# Interface mutations in a minibinder against a VRR-NUC domain protein

The target, a VRR-NUC domain containing protein, is represented by this sequence: MATLTDVVPTEHFEQREFVKWFRQTYHGVRIFAVPNGGARSIATAARLKAEGVCSGVPDLFIPAWKLWVEMKRQKGGVVSAEQKDWIAYLESVGYKTMVCKGAEDAKNKIMNLQQTS

The starting minibinder has 89 residues: MEALIQETFQIALEASDRQMERQNERYRRDGDPEDIFTEEKFRAMRQVLRDILQAAVNEVLRENAGSPDRDERLRELLDAIRRAARAAQ

The two are predicted to dock like this:
């Protein structure tokens, strides 16, 4: 067992591993990271009518599936009140969401979603 | 009022596009080609933003149905969107 598996990876590392796996597994289905600022800030202002509020919009979006993915570390990741609020809001406007604790959790949830027919 | 809504949406969509273009400059410079925003990704982000903005407008209209304050509440929303779009430059 490599010593690197004893360290809790960062959220960024998990996100990159998941995106790499997703692109290799679902050719032709787009996934992208939503930039900080821009649409996030505008969407937050429209919803809360307040500037400067920390955005809780999930980091990854899969347009063809209308699915938002929030990546957290395997351990110690916390879903903030702002994130919970945004997740509920996105679902209310017709999007799906998932919160994943690391890339492996995300892969499993995606595969389970694709197996339900 | 409809024209004001559509002008506000267009301003917001253009601000979002400019931010994505800036991010693309960084992706091209740093050599990460699969992350580059294609026209398809720009269109997807515009649609998401439009959906969210329309939902906000619809909520104001619904919450203020029949109220004499409806247009003022809507203008407040549109002003907040415009300010956020300017700040997102």
């Amino acid at each position: 067992m490599a010593t690197l598996t004893d360290v809790v990876p960062t959220e960024h590392f998990e996100q990159r591993e998941f995106v790499k796996w997703f692109r290799q597994t679902y050719h032709g289905v787009r996934i992208f990271a939503v930039p900080n600022g821009g649409a996030r800030s505008i969407a937050t202002a429209a919803r809360l009518k307040a500037e400067g509020v920390c955005s809780g919009v999930p980091d990854l979006f899969i347009p063809a599936w209308k699915l938002w993915v929030e990546m957290k570390r395997q351990k110690g990741g916390v879903v903030s009140a702002e994130q919970k609020d945004w997740i509920a809001y996105l679902e209310s406007v017709g999007y799906k969401t998932m919160v994943c604790k690391g890339a492996e959790d995300a892969k499993n949830k995606i595969m389970n979603l694709q197996q339900t027919s | 009022m409809e024209a004001l809504i559509q002008e506000t949406f267009q301003i917001a969509l253009e601000a979002s596009d400019r931010q994505m273009e800036r991010q693309n400059e960084r992706y091209r410079r740093d050599g990460d080609p699969e992350d580059i925003f294609t026209e398809e990704k720009f269109r997807a982000m515009r649609q998401v933003l439009r959906d969210i903005l329309q939902a906000a407008v619809n909520e104001v209209l619904r919450e203020n149905a029949g109220s004499p304050d409806r247009d003022e509440r809507l203008r407040e929303l549109l002003d907040a969107i415009r300010r956020a779009a300017r700040a997102a430059q």

The target site combines a hydrophobic surface (Phe32, Phe61, Pro63, Trp68, Trp86, Tyr95), an alanine-rich helix bearing Ile42, and a basic patch (Arg16, Arg23, Arg30). Binder helix 2 covers the hydrophobic surface, helices 1 and 3 meet the Ile42 helix, and an acidic loop faces the basic patch.

No binding measurements enter this account; every structure and effect is predicted. Each design mutates the reference, meaning the best binder so far, and is compared with it.

## Helix 2 and its flanks

The first design carries p.Ala88Phe in helix 3, where alanine touches target Gly38. Its predicted binding is about equivalent to the reference's. The ring additionally reaches target Gly37 and Ser41, apparently to little benefit.

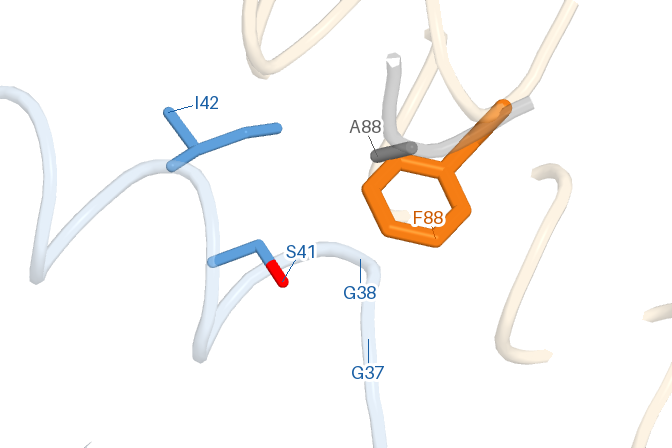
The p.Ala88Phe site, with the old side chain gray, the new one orange, and target Gly37, Gly38, Ser41 and Ile42 blue. Dashes in these pictures mark polar contacts in a single prediction; the description keeps to bonds found in a majority of the models.

In helix 2, p.Leu49Ile replaces a leucine resting on target Ala39, Ile42 and Ala43. The prediction classes it as affinity-neutral. Isoleucine keeps only the Ala39 contact, suggesting some tolerance for looser packing.

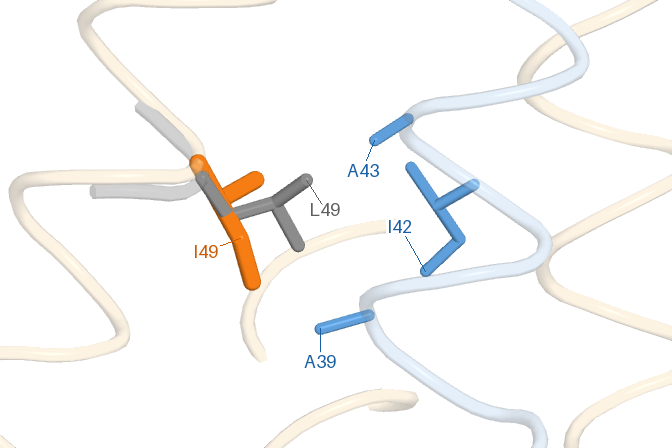
The p.Leu49Ile site with target Ala39, Ile42 and Ala43.

The pair p.Phe37Ala and p.Ala44Ile alters a loop residue lying against target Phe32 and Pro35, and a helix 2 residue against target Pro63. It renders the binder less potent in prediction. No reliable pose emerges; lost aromatic packing and crowding by isoleucine are both possible causes.

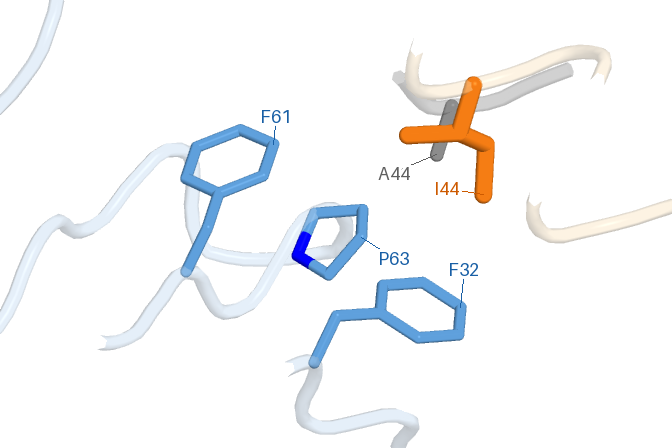
The p.Ala44Ile site with target Phe32, Phe61 and Pro63.

The mutation p.Val48Ala shortens a helix 2 side chain facing target Phe61, Trp68 and Tyr95. Binding is predicted to be better, and this design becomes the reference. Alanine retains those partners, while binder Ile52 reaches target Leu90, binder Leu53 meets target Ile42, and binder Ala56 trades target Ala46 for a backbone hydrogen bond to Tyr89. The smaller residue probably lets the helix settle closer.

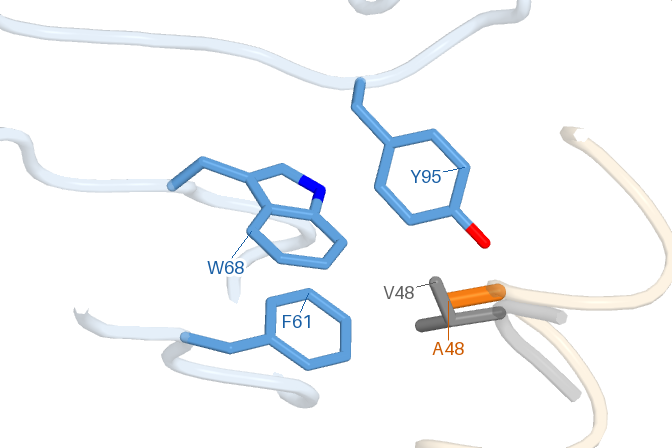
The p.Val48Ala site with target Phe61, Trp68 and Tyr95.

## The loop and helix 3

The next design combines p.Asp32Gly, at a loop residue grazing target Arg16, with p.Glu76His, at a helix 3 residue salt-bridged to target Lys49. Its computed classification is strongly affinity-reducing. The binder cannot be placed with confidence, so contacts offer no explanation.

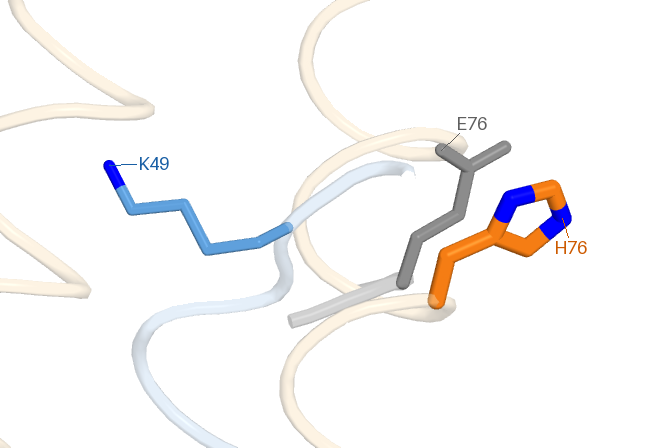
The p.Glu76His site of the double mutant, with target Lys49.

The loop mutation p.Phe37Lys removes the ring that meets target Phe32 and Pro35. It leaves the binder with lower predicted potency. Lysine still touches target Phe32 and hydrogen-bonds to the Ala33 backbone, but loses Pro35. A flexible, charged chain seems a poor substitute for a ring on this nonpolar surface.

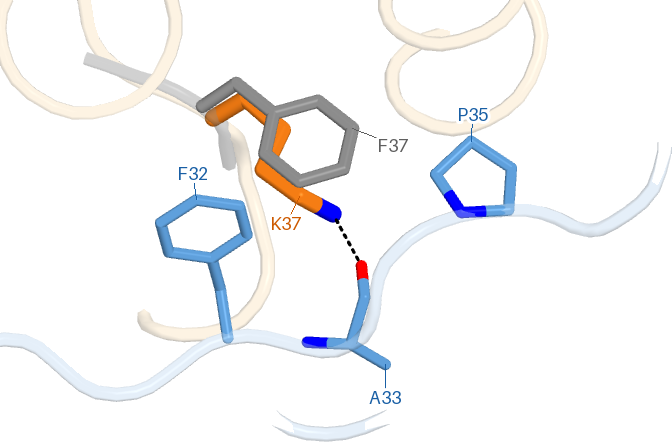
The p.Phe37Lys site with target Phe32, Ala33 and Pro35.

In helix 3, p.Ala85Met enlarges a residue sitting against target Ile42. Against the reference, modelled binding is far worse. The pose is uncertain, but methionine plausibly overfills a space suited to a methyl group.

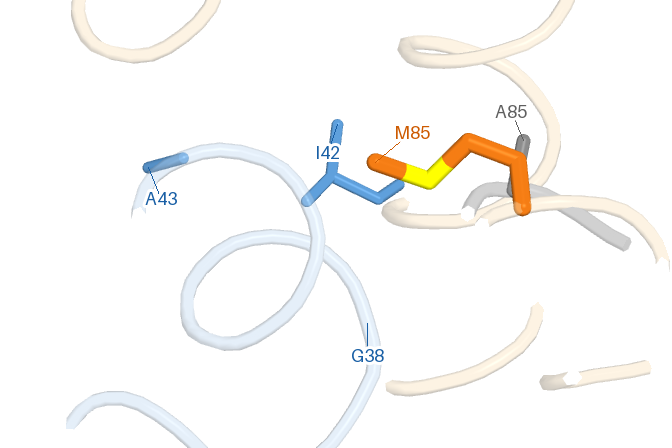
The p.Ala85Met variant laid onto the earlier design's pose, with target Gly38, Ile42 and Ala43.

Taken alone, p.Glu76His again replaces the partner of target Lys49. It is classed as affinity-neutral in prediction. Histidine makes no persistent target contact, so the salt bridge appears dispensable. The earlier pair's loss therefore probably involves p.Asp32Gly, alone or in combination, perhaps through a loosened loop.

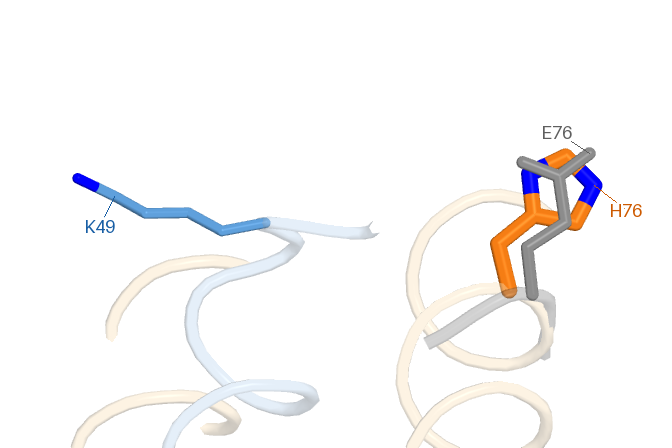
The single mutation p.Glu76His with target Lys49.

## The binding face of helix 2

The mutations p.Ala44Asn and p.Glu59Asp change an alanine touching target Pro63 and a glutamate lying against the like-charged target Glu51. Together they are expected to make the binder less potent. Asparagine keeps the proline contact, while aspartate only brushes target Tyr89. A polar amide may suit proline poorly, and both new residues are weaker helix formers, but their effects cannot be separated.

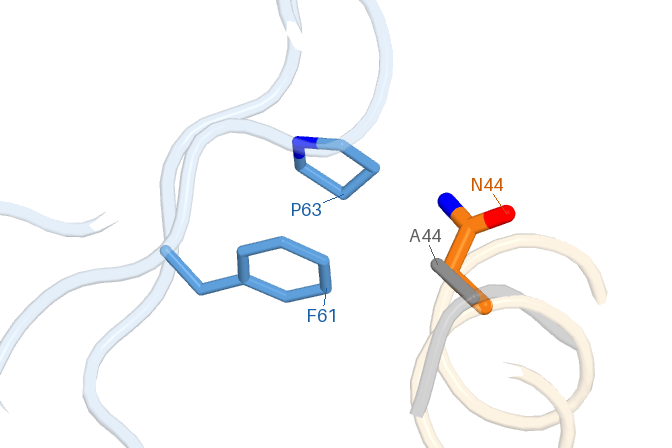
The p.Ala44Asn site with target Phe61 and Pro63.

With p.Ala48Leu, a larger residue replaces the alanine facing target Phe61, Trp68 and Tyr95. Predicted binding is far worse than the reference's. Leucine loses target Phe61, and nearby binder residues lose target Leu90, Ile42 and Tyr89. The preference for alanine over both valine and leucine suggests that bulk here props the helix away.

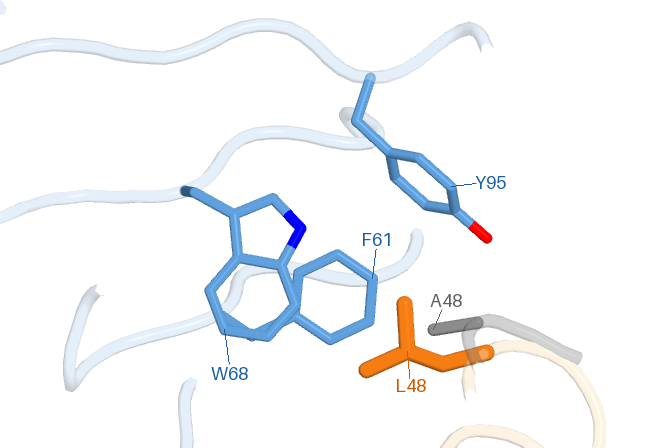
The p.Ala48Leu site with target Phe61, Trp68 and Tyr95.

The mutation p.Lys41Asn removes a positive side chain that lies near target Arg23 and touches Arg30 and Phe32. Its predicted class is affinity-neutral. Asparagine retains target Phe32, and relieving charge repulsion seems insufficient by itself.

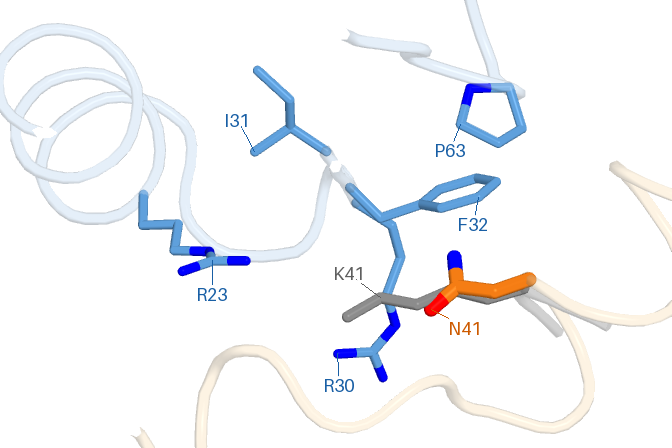
The p.Lys41Asn site with target Arg23, Arg30 and Phe32.

At a leucine now contacting target Ala39 and Ala43, p.Leu49Phe introduces a ring. This lowers the binder's computed potency. Phenylalanine adds target Ile42, but binder Met45, Ile52 and Leu53 lose their contacts with that same target helix, suggesting that the ring displaces its neighbors.

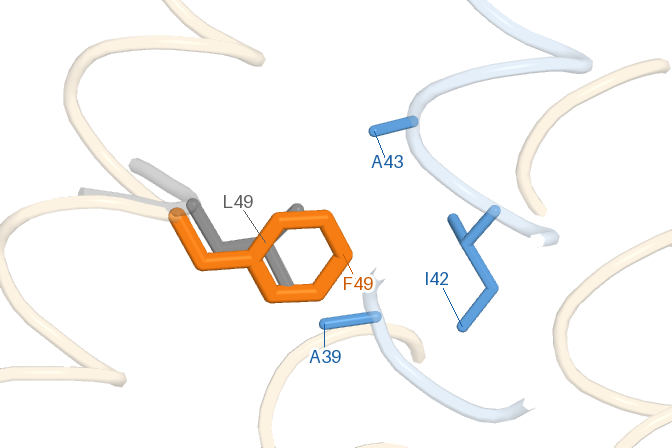
The p.Leu49Phe site with target Ala39, Ile42 and Ala43.

The mutation p.Met45Tyr replaces a methionine nestled against target Phe32, Val34 and Ala39. Modelled binding is judged far worse. Tyrosine reaches target Trp68 and hydrogen-bonds to the Ala39 backbone, yet binder Ala12, Ser16 and Leu49 each lose a contact with the target's Ile42 helix. The rigid ring probably disturbs a fit that flexible methionine allows.

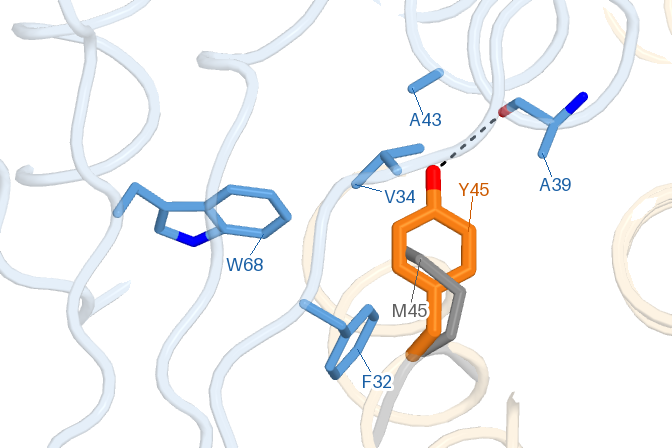
The p.Met45Tyr site with target Phe32, Val34, Ala39 and Trp68.

The pair p.Ala55Val and p.Ala80Leu enlarges a helix 2 residue against target Tyr89 and Val93, and a helix 3 residue against target Lys49. The prediction classes it as affinity-reducing. Valine keeps the same partners, while leucine shifts to target Ala45. These contacts do not clearly explain the loss or implicate either mutation.

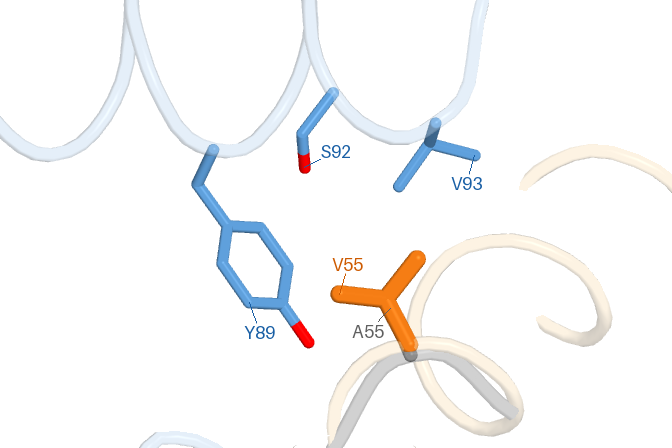
The p.Ala55Val site with target Tyr89, Ser92 and Val93.

## The arginine patch

The next design joins p.Glu34Asp, at a loop residue holding target Arg23 through packing and a backbone hydrogen bond, with p.Arg70Gln, at a helix 3 residue lacking stable target contact. The pair renders the binder more potent in prediction, and both mutations join p.Val48Ala in the reference. Contacts at both positions are unchanged and leave the gain unexplained. A better-seated loop or a lower positive charge might contribute.

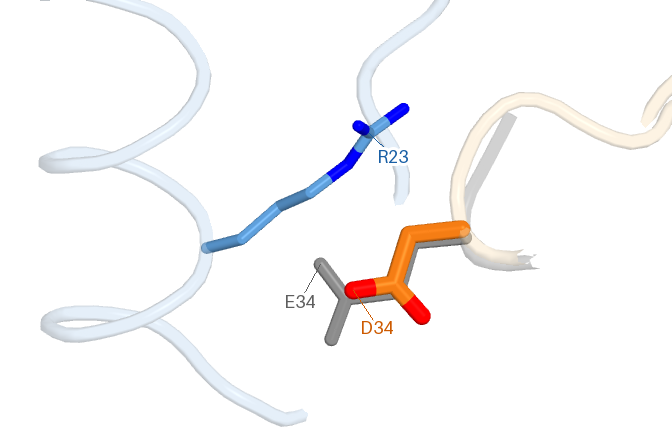
The p.Glu34Asp site with target Arg23.

The mutations p.Asp35Glu and p.Lys41His alter a loop aspartate salt-bridged to target Arg16 and Arg23, and the helix 2 lysine beside target Arg23 and Phe32. Against the new reference, computed binding is far worse. Glutamate finds no lasting partner, histidine merely skims target Ile31, and binder Asp32 loses its bridge to target Arg16. The longer acid may disrupt the loop's charge network, although histidine could also be responsible.

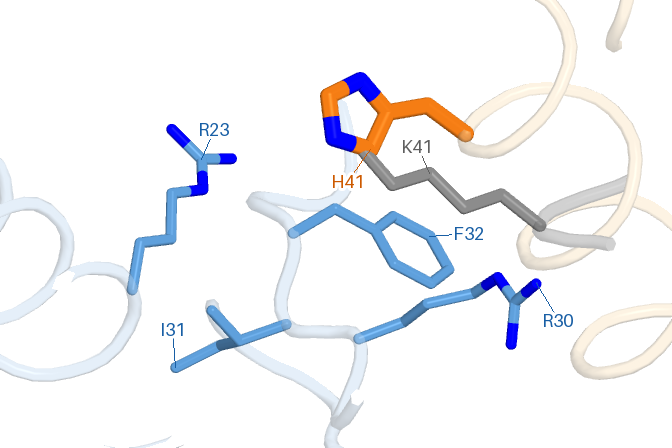
The p.Lys41His site with target Arg23, Arg30, Ile31 and Phe32.

The mutation p.Lys41Asp reverses the charge of that lysine near target Arg23 and Phe32. It is predicted to be affinity-enhancing and is carried forward. Aspartate keeps target Phe32 and takes over the salt bridge to target Arg30 from binder Glu40. Since asparagine makes little difference in the earlier reference, the negative charge probably supplies the gain.

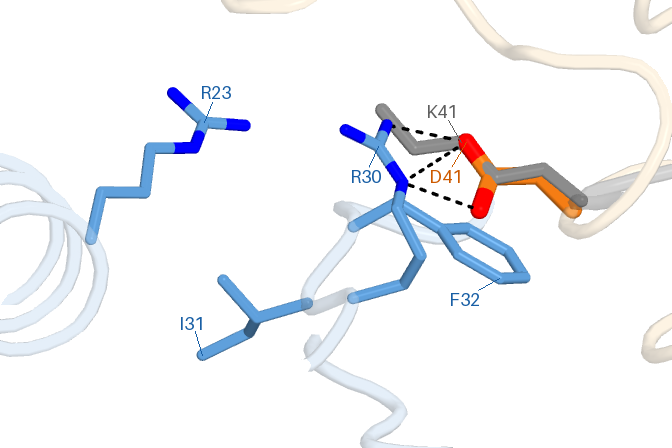
The p.Lys41Asp site with target Arg23, Arg30, Ile31 and Phe32.

## The interface as a whole

The best design carries p.Glu34Asp, p.Lys41Asp, p.Val48Ala and p.Arg70Gln. Its interface is modelled with confidence, and its predicted binding is far better than the starting binder's.

Its sequence is: MEALIQETFQIALEASDRQMERQNERYRRDGDPDDIFTEEDFRAMRQALRDILQAAVNEVLRENAGSPDQDERLRELLDAIRRAARAAQ

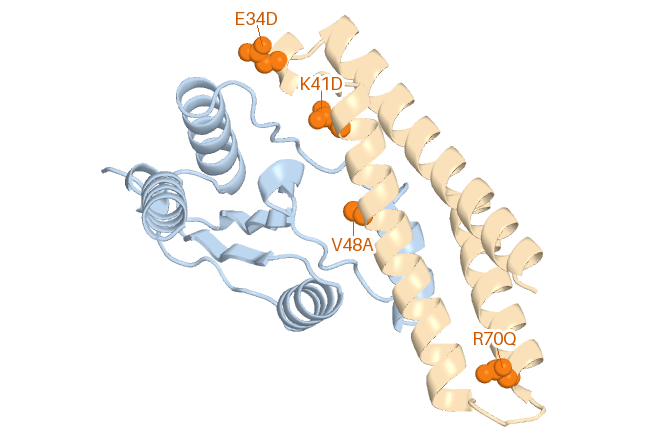
The final complex, with the target pale blue, the binder pale orange, and side chains differing from the start as orange spheres.

The predictions favor a closely fitting hydrophobic face on binder helix 2: alanine at 48 against target Phe61 and Trp68, flexible methionine at 45, and leucine or isoleucine at 49. They also favor an aromatic ring at binder position 37, over target Phe32 and Pro35, and a small residue at 85, against target Ile42. Binder Gln19, Asp51 and Ile52 add hydrogen bonds and packing, although alternatives there are untested.

Opposite the target's arginines, the favored design places aspartates at binder positions 32, 34, 35 and 41, with the clearest single-mutation evidence at 41. The changes to avoid are added bulk at binder positions 48 and 85, rings at 45 and 49, and loss of the ring at 37. On this target, a larger side chain that gains contacts of its own can cost its neighbors theirs and lower the predicted affinity.